Side-chain chemistry at the interface between an antibody Fv and a Pseudomonas carrier domain

A surface that mixes exposed hydrocarbon with charged groups poses a double problem: a binder must cover the nonpolar patches without stranding charges away from water. The site on this Pseudomonas carrier domain-containing protein was of that kind, with tyrosines and aliphatic residues lying among glutamates and lysines on helices and adjoining loops. All structures and binding outcomes described here were computed rather than measured.

Target sequence: MGLSVVEISVEAKVAYILSEYLGVSCKLESCLRIVEDLNVDSMGVVEIVVLIGEEFDIEVPPDQVARWRSVMDIINTVQDVLRR

Starting Fv: VH: QVQLQQSDAELVKPGASVKISCKASGYTSTNYFAHWAKQKPEQGLEWIGYIQAGSGDTKYNEKFKGKATLTADKSSSTAYMQLNSLTSEDSAVYFCKRPIKEHWGQGTTLTVSS VL: DIQMTQSPASLSVSVGETVTITCRASENIEYMLAWYQQKQGKSPQLLVYAASALADGVPSRFSGSGSGTQYSLKINSLQSEDFGSYYCQHAYEPPYTFGGGTRLEIK

A model of the two together, with the target as the first chain:
């Protein structure tokens, strides 16, 4: 039903970072596809990895980045790393 | 690191056009967005629009369609905003900014007077 | 377009006091809000993004909070360098409108 306070914070921060970087709204849905809906190329993915790593003070796992297809995948990666 | 240098202040007559530049240095990507904002004295900030330097894609605040035209020159890392058909209502300080790192340009003062 | 109503418009306070500035959005903006500080004659500087995330180098006496349509910026133990203007801006969907601003004056 509801997300925990920590999960909501991660989702909001990721959405804000992406909205600012891409110039589009990531409102509502984490299902937006990184390439098809947000028009992010491989260099853009690298920049997003850096921004996420700095914001959350984490090392983003390269194997997860390689599997990223949607905004939800980014959020899940951050949540997974933070739970560790 | 990243710095945004805007062109110098402009004093122009009504009906003229002006093109304000915003040059980025120290950047690590060619797929950045440049946002533009207007600030009149004793008034708040207004968002004008953005341009993605890599693709040329733009989005405008409806209030500024026809007034502002955003372009970018990828080879020089410079974004531009052209303002047309100037009136005294266009007198303001104009800022560019890149998102995320919060690098704002120093602002360009435009004065439209007869 | 989403309207941002910011209050108060101005505030005169002493060093050491606690200040709260509020922004109300006309629609749910789902934490997509930033706070900027602008000192006279300078460009705005990011203080807070995503409603509550402090930008790099911002003192911990600044904090942001809120959800939905209501958001606040709090400054604890105000310092003399904190005077200036403060603006909120949503990042939910274009146009990315700003609040009307709050001028913070130190007695």
């Amino acid at each position: 039903m509801g997300l925990s306070v920590v999960e909501i914070s991660v989702e909001a921060k990721v959405a804000y970072i992406l909205s600012e970087y891409l110039g589009v709204s990531c409102k509502l849905e984490s299902c937006l596809r990184i390439v098809e809906d947000l028009n992010v190329d491989s260099m853009g993915v690298v920049e997003i990895v850096v921004l996420i790593g700095e914001e959350f003070d984490i090392e983003v796992p390269p194997d997860q980045v390689a599997r990223w297809r949607s905004v939800m995948d980014i959020i899940n990666t951050v949540q997974d790393v933070l739970r560790r | 690191q990243v710095q945004l240098q805007q062109s110098d202040a402009e004093l122009v007559k009504p009906g003229a056009s002006v093109k304000i530049s915003c040059k980025a240095s120290g950047y690590t990507s060619t797929n950045y967005f440049a946002h533009w904002a207007k600030q009149k004295p004793e008034q708040g900030l207004e968002w004008i629009g953005y341009i993605q330097a890599g693709s040329g894609d733009t989005k405008y605040n409806e209030k500024f369609k026809g007034k502002a035209t955003l372009t970018a020159d990828k080879s020089s890392s410079t974004a531009y905003m052209q303002l047309n058909s100037l009136t005294s209502e266009d007198s303001a300080v104009y800022f560019c900014k890149r998102p995320i790192k919060e690098h704002w340009g120093q602002g360009t003062t435009l004065t439209v007077s007869s | 377009d989403i309207q941002m109503t910011q209050s108060p418009a101005s505030l005169s306070v002493s060093v050491g006091e606690t200040v709260t500035i509020t922004c109300r959005a006309s629609e749910n903006i789902e934490y997509m809000l930033a706070w900027y500080q602008q000192k006279q004659g300078k460009s705005p500087q990011l203080l807070v993004y995503a409603a509550s995330a402090l930008a790099d180098g911002v003192p911990s006496r600044f904090s942001g909070s809120g959800s939905g349509t209501q958001y606040s910026l709090k400054i604890n133990s105000l310092q003399s360098e904190d005077f200036g203007s403060y603006y909120c801006q949503h990042a939910y969907e274009p146009p990315y409108t700003f609040g009307g601003g709050t001028r913070l004056e130190i007695k």

Residues were numbered sequentially along each chain, not by an antibody convention. In the starting model, the light chain surrounded target Tyr16 and reached the loop bearing Lys27, while the heavy chain covered target Glu20 to Gly23 and reached Glu47. Each candidate was built on the best design so far, the incumbent, and compared with it.

1. Light-chain Ala91Val with Pro94Thr was assessed, and the predicted verdict was beneficial. In CDR-L3, Val91 lay against target Tyr16 as alanine had, while Thr94 grazed target Gly23 where proline had made no steady contact. The larger valine may have covered the aromatic ring more fully, but neither mutation was tested alone. Both were carried forward.

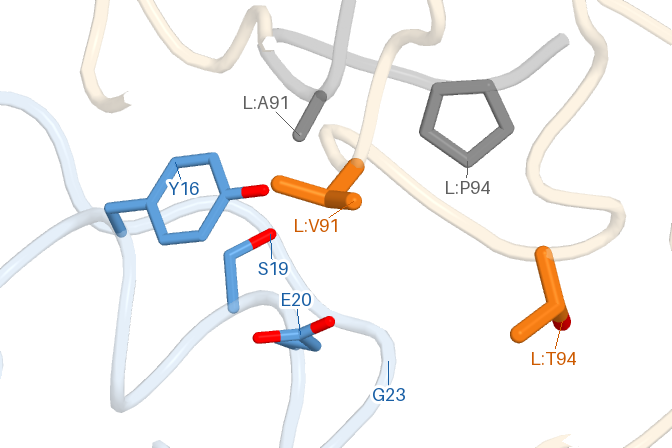
Light-chain Ala91Val and Pro94Thr, with old side chains in gray, new ones in orange, and target Tyr16, Ser19, Glu20 and Gly23 in blue. Each close-up shows one of several predicted models, with close polar atoms joined by dashes; the text goes by what most predictions agree on, which may be fewer bonds.

2. Light-chain Tyr92Arg was set against the incumbent, and its computed binding was inferior. This CDR-L3 tyrosine had only brushed target Ser25 in the incumbent, and arginine made glancing contacts with target Ser19, Ser25, Cys26 and Lys27. A flexible cation probably suited the neighbourhood of Lys27 less well than an aromatic ring did.

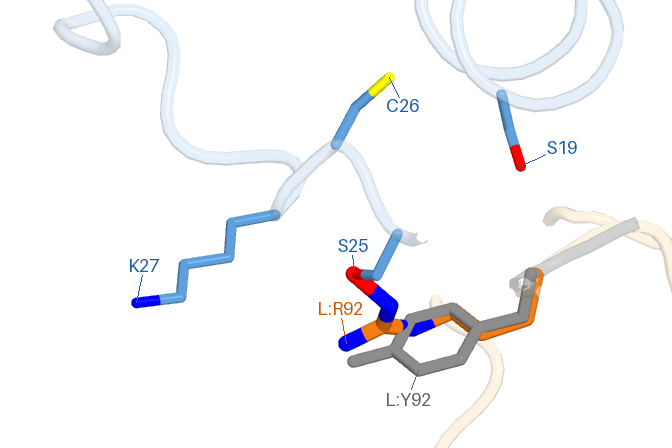
Light-chain Tyr92Arg beside target Ser19, Ser25, Cys26 and Lys27.

3. Heavy-chain Ser55His with light-chain Ala34Thr was predicted to weaken binding. Neither residue at position 55, in CDR-H2, engaged the target steadily. In CDR-L1, Ala34 had rested against target Tyr16, which threonine scarcely touched, although heavy-chain Glu102 gained a hydrogen bond to that tyrosine. A branched, polar residue may have fitted poorly there, but the two effects could not be separated.

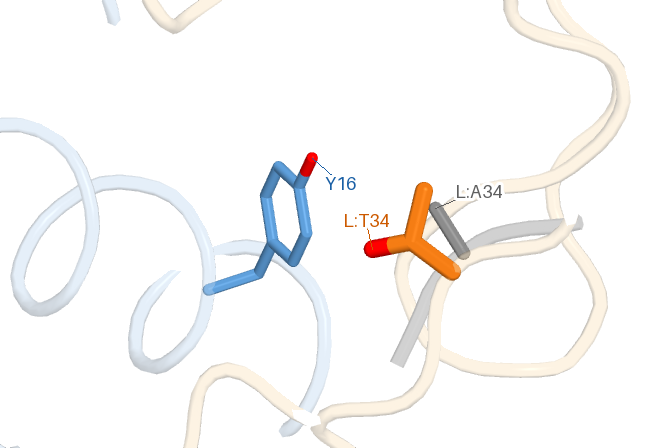
Light-chain Ala34Thr beside target Tyr16.

4. Grafting heavy-chain Gln52Trp onto the incumbent greatly loosened its predicted grip. The CDR-H2 glutamine had no stable target contact, and the mutant could not be placed on the target reliably. The indole may have been too bulky, but the contacts offered no explanation.

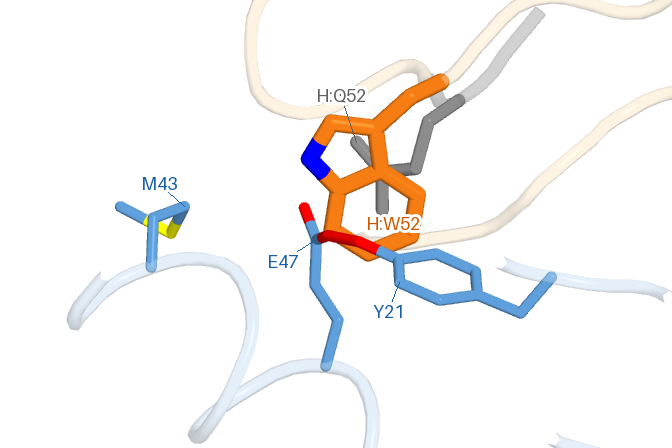
Heavy-chain Gln52Trp, laid onto the earlier pose, with target Tyr21, Met43 and Glu47.

5. After heavy-chain Asn31Arg, modelled binding improved. The CDR-H1 asparagine had merely skimmed target Glu47, whereas arginine lay against target Tyr21 and Leu22, suggesting that its reach and packing surface mattered. Neighbouring heavy-chain Thr30 gained backbone and side-chain hydrogen bonds to Glu47. These gains apparently outweighed the loss of a salt bridge from heavy-chain Lys97 to target Glu20 and of packing between light-chain Ala34 and target Tyr16. Arg31 was retained.

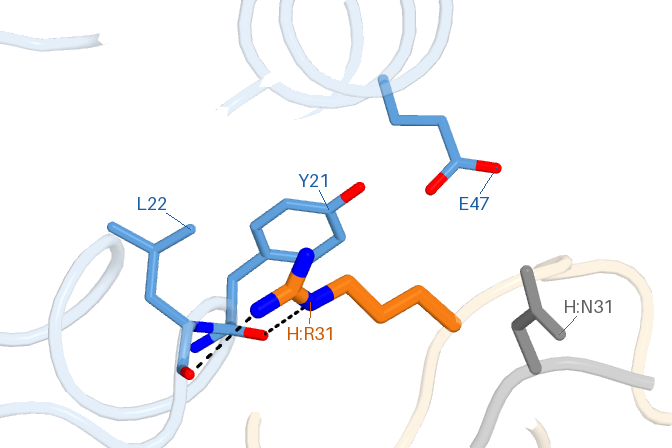
Heavy-chain Asn31Arg with target Tyr21, Leu22 and Glu47, the old binder laid onto the new pose.

6. The computed verdict on heavy-chain Pro99Gly with light-chain Glu93Thr was detrimental. In CDR-H3, glycine kept little of the proline's contact with target Glu20. In CDR-L3, a salt bridge to target Lys27 gave way to threonine packing against target Ser25. Either a more flexible loop or the lost charge pair could have been responsible, and new contacts elsewhere did not compensate.

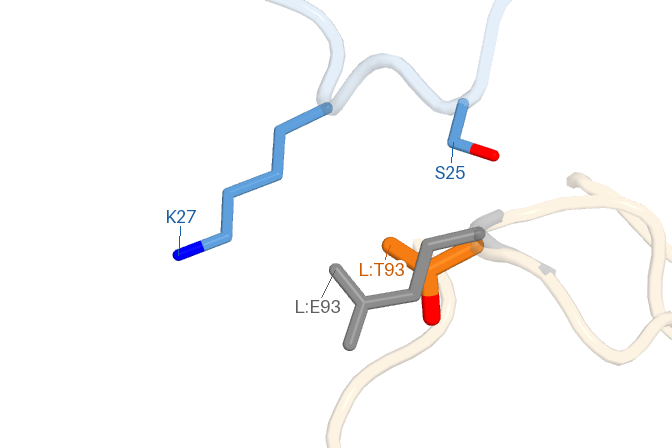
Light-chain Glu93Thr beside target Ser25 and Lys27.

7. Light-chain Tyr49Ala with Ala53Asp was compared with the incumbent, and its predicted binding was far inferior. Framework Tyr49 had packed against target Tyr16 and Glu55 and hydrogen-bonded to the latter, while Ala53 in CDR-L2 had met target Lys13. No dependable arrangement emerged for the mutant. Removing the ring plausibly left a gap, and aspartate may have been costly to desolvate even beside a lysine.

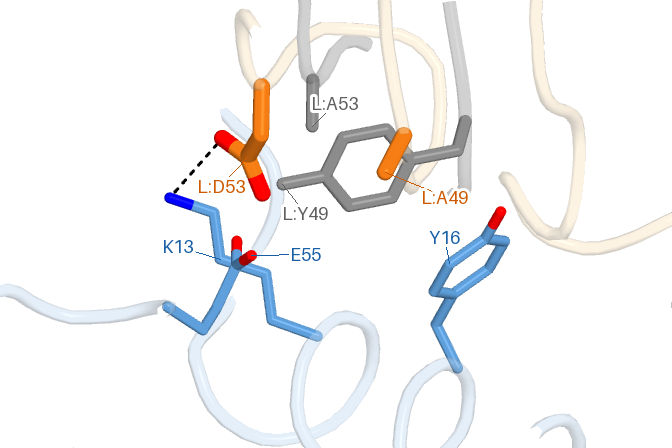
Light-chain Tyr49Ala and Ala53Asp with target Lys13, Tyr16 and Glu55.

8. Light-chain Tyr49Phe with Tyr92Arg was predicted to weaken binding. Phenylalanine preserved the packing against target Tyr16 and Glu55 but lacked the hydrogen-bonding hydroxyl. Arg92 lost the tyrosine's backbone hydrogen bond to target Ser25 and brought positive charge close to target Lys27, whose salt bridge with light-chain Glu93 disappeared. Since Tyr92Arg had been unfavourable alone, the value of the hydroxyl remained uncertain.

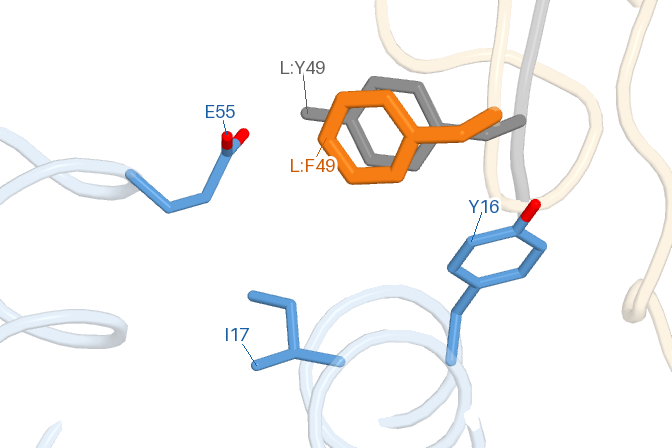
Light-chain Tyr49Phe beside target Tyr16, Ile17 and Glu55.

9. Introducing heavy-chain Arg31Asn and light-chain Glu30Asp greatly loosened the modelled grip. The reversion replaced packing against target Tyr21 and Leu22 with faint contacts, the binder shifted, and heavy-chain Thr30 lost its hydrogen bonds to target Glu47. Asp30, in CDR-L1, kept the hydrogen bond to the backbone of target Leu28. The earlier gain from arginine suggested that its removal contributed, though perhaps not the whole loss.

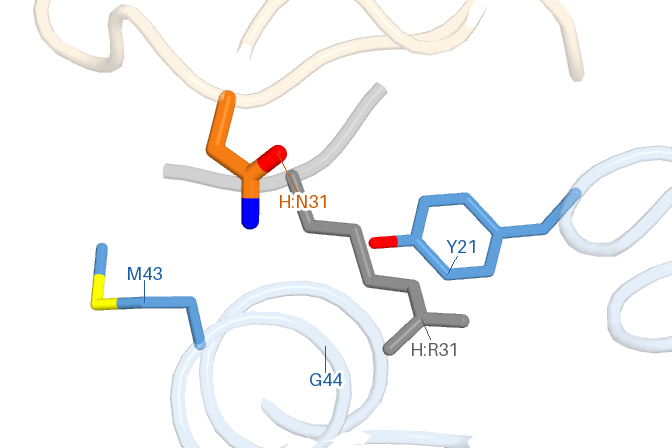
Heavy-chain Arg31Asn with target Tyr21, Met43 and Gly44, the old binder laid onto the new pose.

10. After heavy-chain Arg31Asn and Ile100Leu, predicted binding deteriorated sharply. Asn31 met target Glu47 instead of Tyr21 and Leu22. In CDR-H3, Ile100 had contacted target Glu20, Tyr21 and Leu51, with a backbone hydrogen bond to Glu20; leucine retained only Leu51. Both positions thus withdrew from Tyr21, which may explain the size of the decline.

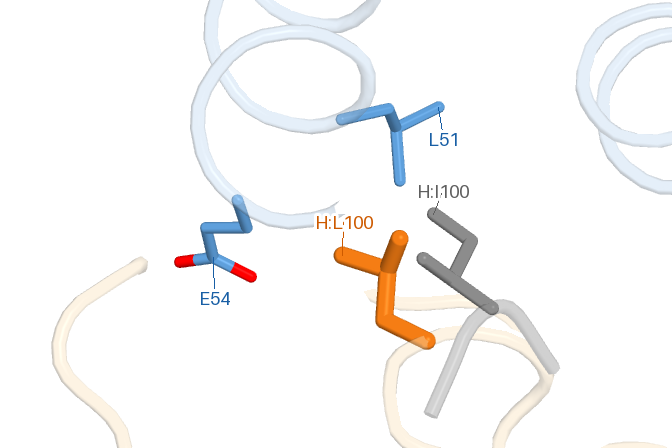
Heavy-chain Ile100Leu with target Leu51 and Glu54, the old binder laid onto the new pose.

11. Light-chain Glu30Lys was evaluated, and the predicted effect was detrimental. Glutamate had hydrogen-bonded to the backbone of target Leu28 despite the like charge of nearby target Glu29. Lysine exchanged that bond for a salt bridge to Glu29, and heavy-chain Arg31 gained another with target Asp41. Better charge pairing was therefore not sufficient, and the contacts did not clearly explain the decline.

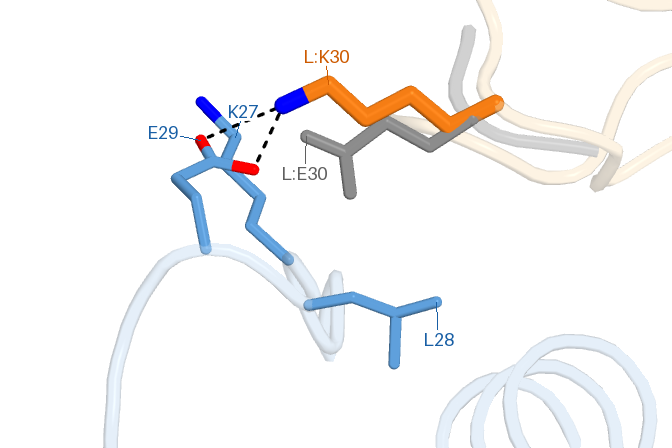
Light-chain Glu30Lys beside target Lys27, Leu28 and Glu29.

12. Heavy-chain Thr30Val was set against the incumbent, and its computed binding was superior. This CDR-H1 mutation replaced a hydroxyl with a methyl group while preserving the branched shape. The side-chain hydrogen bond to target Glu47 was lost, but the backbone bond survived, and valine packed against target Met43 and Glu47. Nonpolar contact was probably worth more here than a bond for which water could compete. Val30 was carried forward.

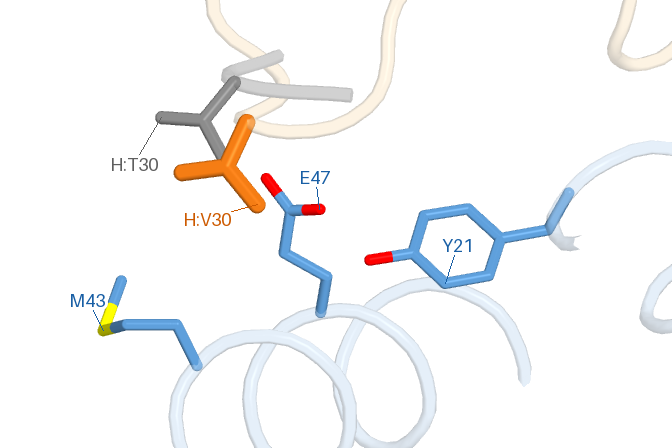
Heavy-chain Thr30Val beside target Tyr21, Met43 and Glu47.

13. Heavy-chain Pro99Ala was predicted to weaken binding severely. Alanine hardly reached target Glu20, against which proline had rested, and heavy-chain Ser29 and Val30 lost their hold on target Glu47. These effects in another loop suggested that the proline ring helped to position the wider heavy-chain surface, consistent with the earlier glycine-containing candidate.

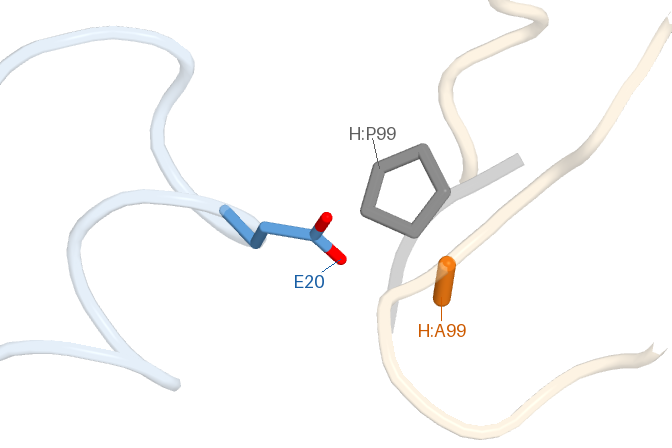
Heavy-chain Pro99Ala beside target Glu20.

14. Grafting light-chain Tyr96Arg onto the incumbent left its predicted grip essentially unchanged. The CDR-L3 tyrosine had only grazed target Gly23, whereas arginine formed a salt bridge with target Glu20. Meanwhile, heavy-chain Tyr50 lost its packing against Gly23, and light-chain Glu93 its bridge to target Lys27. The mutation was not adopted.

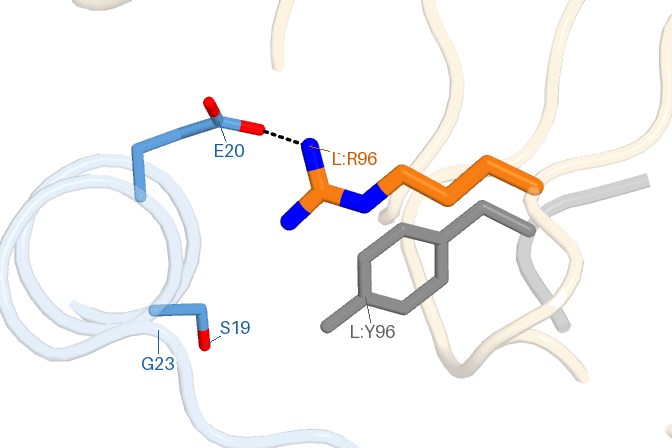
Light-chain Tyr96Arg beside target Ser19, Glu20 and Gly23.

15. After light-chain Leu33Val and Tyr96Arg, modelled binding remained comparable, and the incumbent stood. Position 33, in CDR-L1, was marginal to target Tyr16 with either side chain. Arg96 again paired with target Glu20, this time without those losses elsewhere, suggesting that the bridge did little more than repay the cost of desolvating its charges.

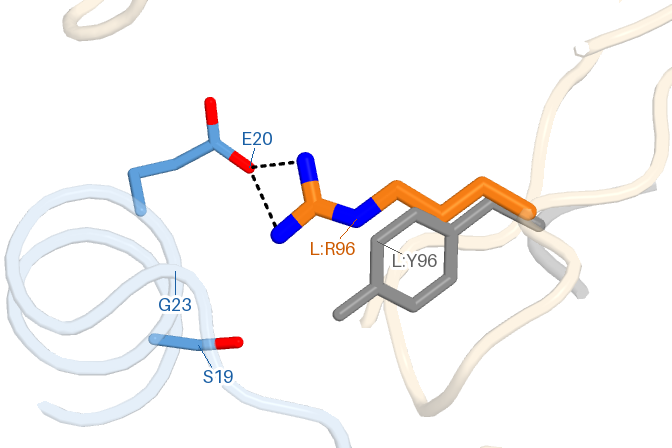
Light-chain Tyr96Arg with target Ser19, Glu20 and Gly23.

16. The computed verdict on light-chain Glu30Asp with Tyr96Arg was inconsequential, and neither was kept. Arg96 bridged to target Glu20 once more, while the shorter Asp30 lost the hydrogen bond to target Leu28 but also escaped the like charge of target Glu29. Those changes may have offset each other. Light-chain Tyr92 and Glu93 also lost their bonds to target Ser25 and Lys27, so these polar contacts appeared dispensable in this setting.

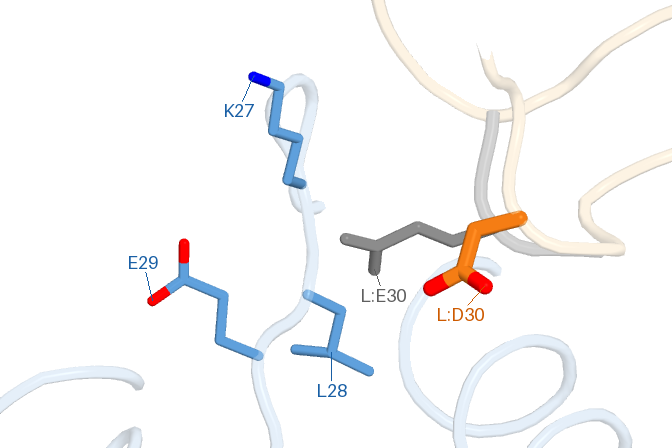
Light-chain Glu30Asp beside target Lys27, Leu28 and Glu29.

17. Light-chain Met32Leu was compared with the incumbent, and its predicted binding was inferior. Both residues packed against target Ala15 and Tyr16 from CDR-L1, but the binder shifted. Heavy-chain His35 and Lys97 gained polar contacts with target Glu20, while heavy-chain Arg31 left target Tyr21 and Leu22, and heavy-chain Val30 lost its backbone bond to target Glu47. Branched leucine may have required a repositioning that flexible methionine avoided.

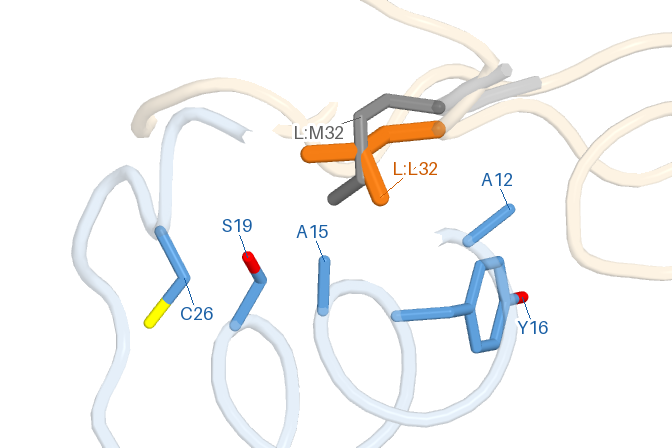
Light-chain Met32Leu beside target Ala12, Ala15, Tyr16, Ser19 and Cys26.

The best design overall was candidate 12, which combined heavy-chain Thr30Val and Asn31Arg with light-chain Ala91Val and Pro94Thr. It was predicted to bind far better than the starting Fv, although its interface was modelled with only moderate confidence.

Final Fv: VH: QVQLQQSDAELVKPGASVKISCKASGYTSVRYFAHWAKQKPEQGLEWIGYIQAGSGDTKYNEKFKGKATLTADKSSSTAYMQLNSLTSEDSAVYFCKRPIKEHWGQGTTLTVSS VL: DIQMTQSPASLSVSVGETVTITCRASENIEYMLAWYQQKQGKSPQLLVYAASALADGVPSRFSGSGSGTQYSLKINSLQSEDFGSYYCQHVYETPYTFGGGTRLEIK

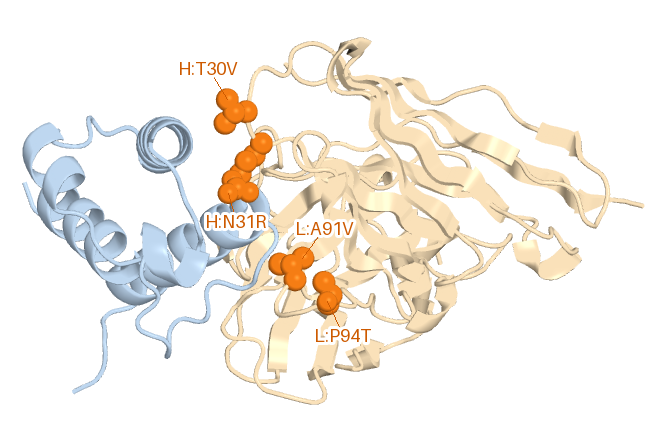
The final complex, with the target in pale blue, the binder in pale orange and side chains that differ from the start as orange spheres.

Taken together, the predictions favoured close packing around target Tyr16 and Tyr21. On the heavy chain, this meant a small branched hydrophobe at position 30 against target Met43 and Glu47, a long arginine at 31 across target Tyr21 and Leu22, and a rigid proline at 99 against target Glu20. Heavy-chain Phe33 and Ile100 completed that surface, though neither was tested alone. On the light chain, the preferred arrangement placed flexible Met32, aromatic Tyr49 and compact Ala50 and Val91 around target Tyr16, with only the methionine's contribution isolated. Along the target loop from Ser25 to Glu29, light-chain position 92 favoured tyrosine over arginine, and position 30 an acid over lysine.

The predictions argued against positive charge at those two light-chain positions, tryptophan at heavy-chain position 52, and removal of heavy-chain Arg31 or Pro99. They also gave no reason to pursue salt bridges for their own sake, since those introduced at target Glu20 and Glu29 brought no predicted gain in binding.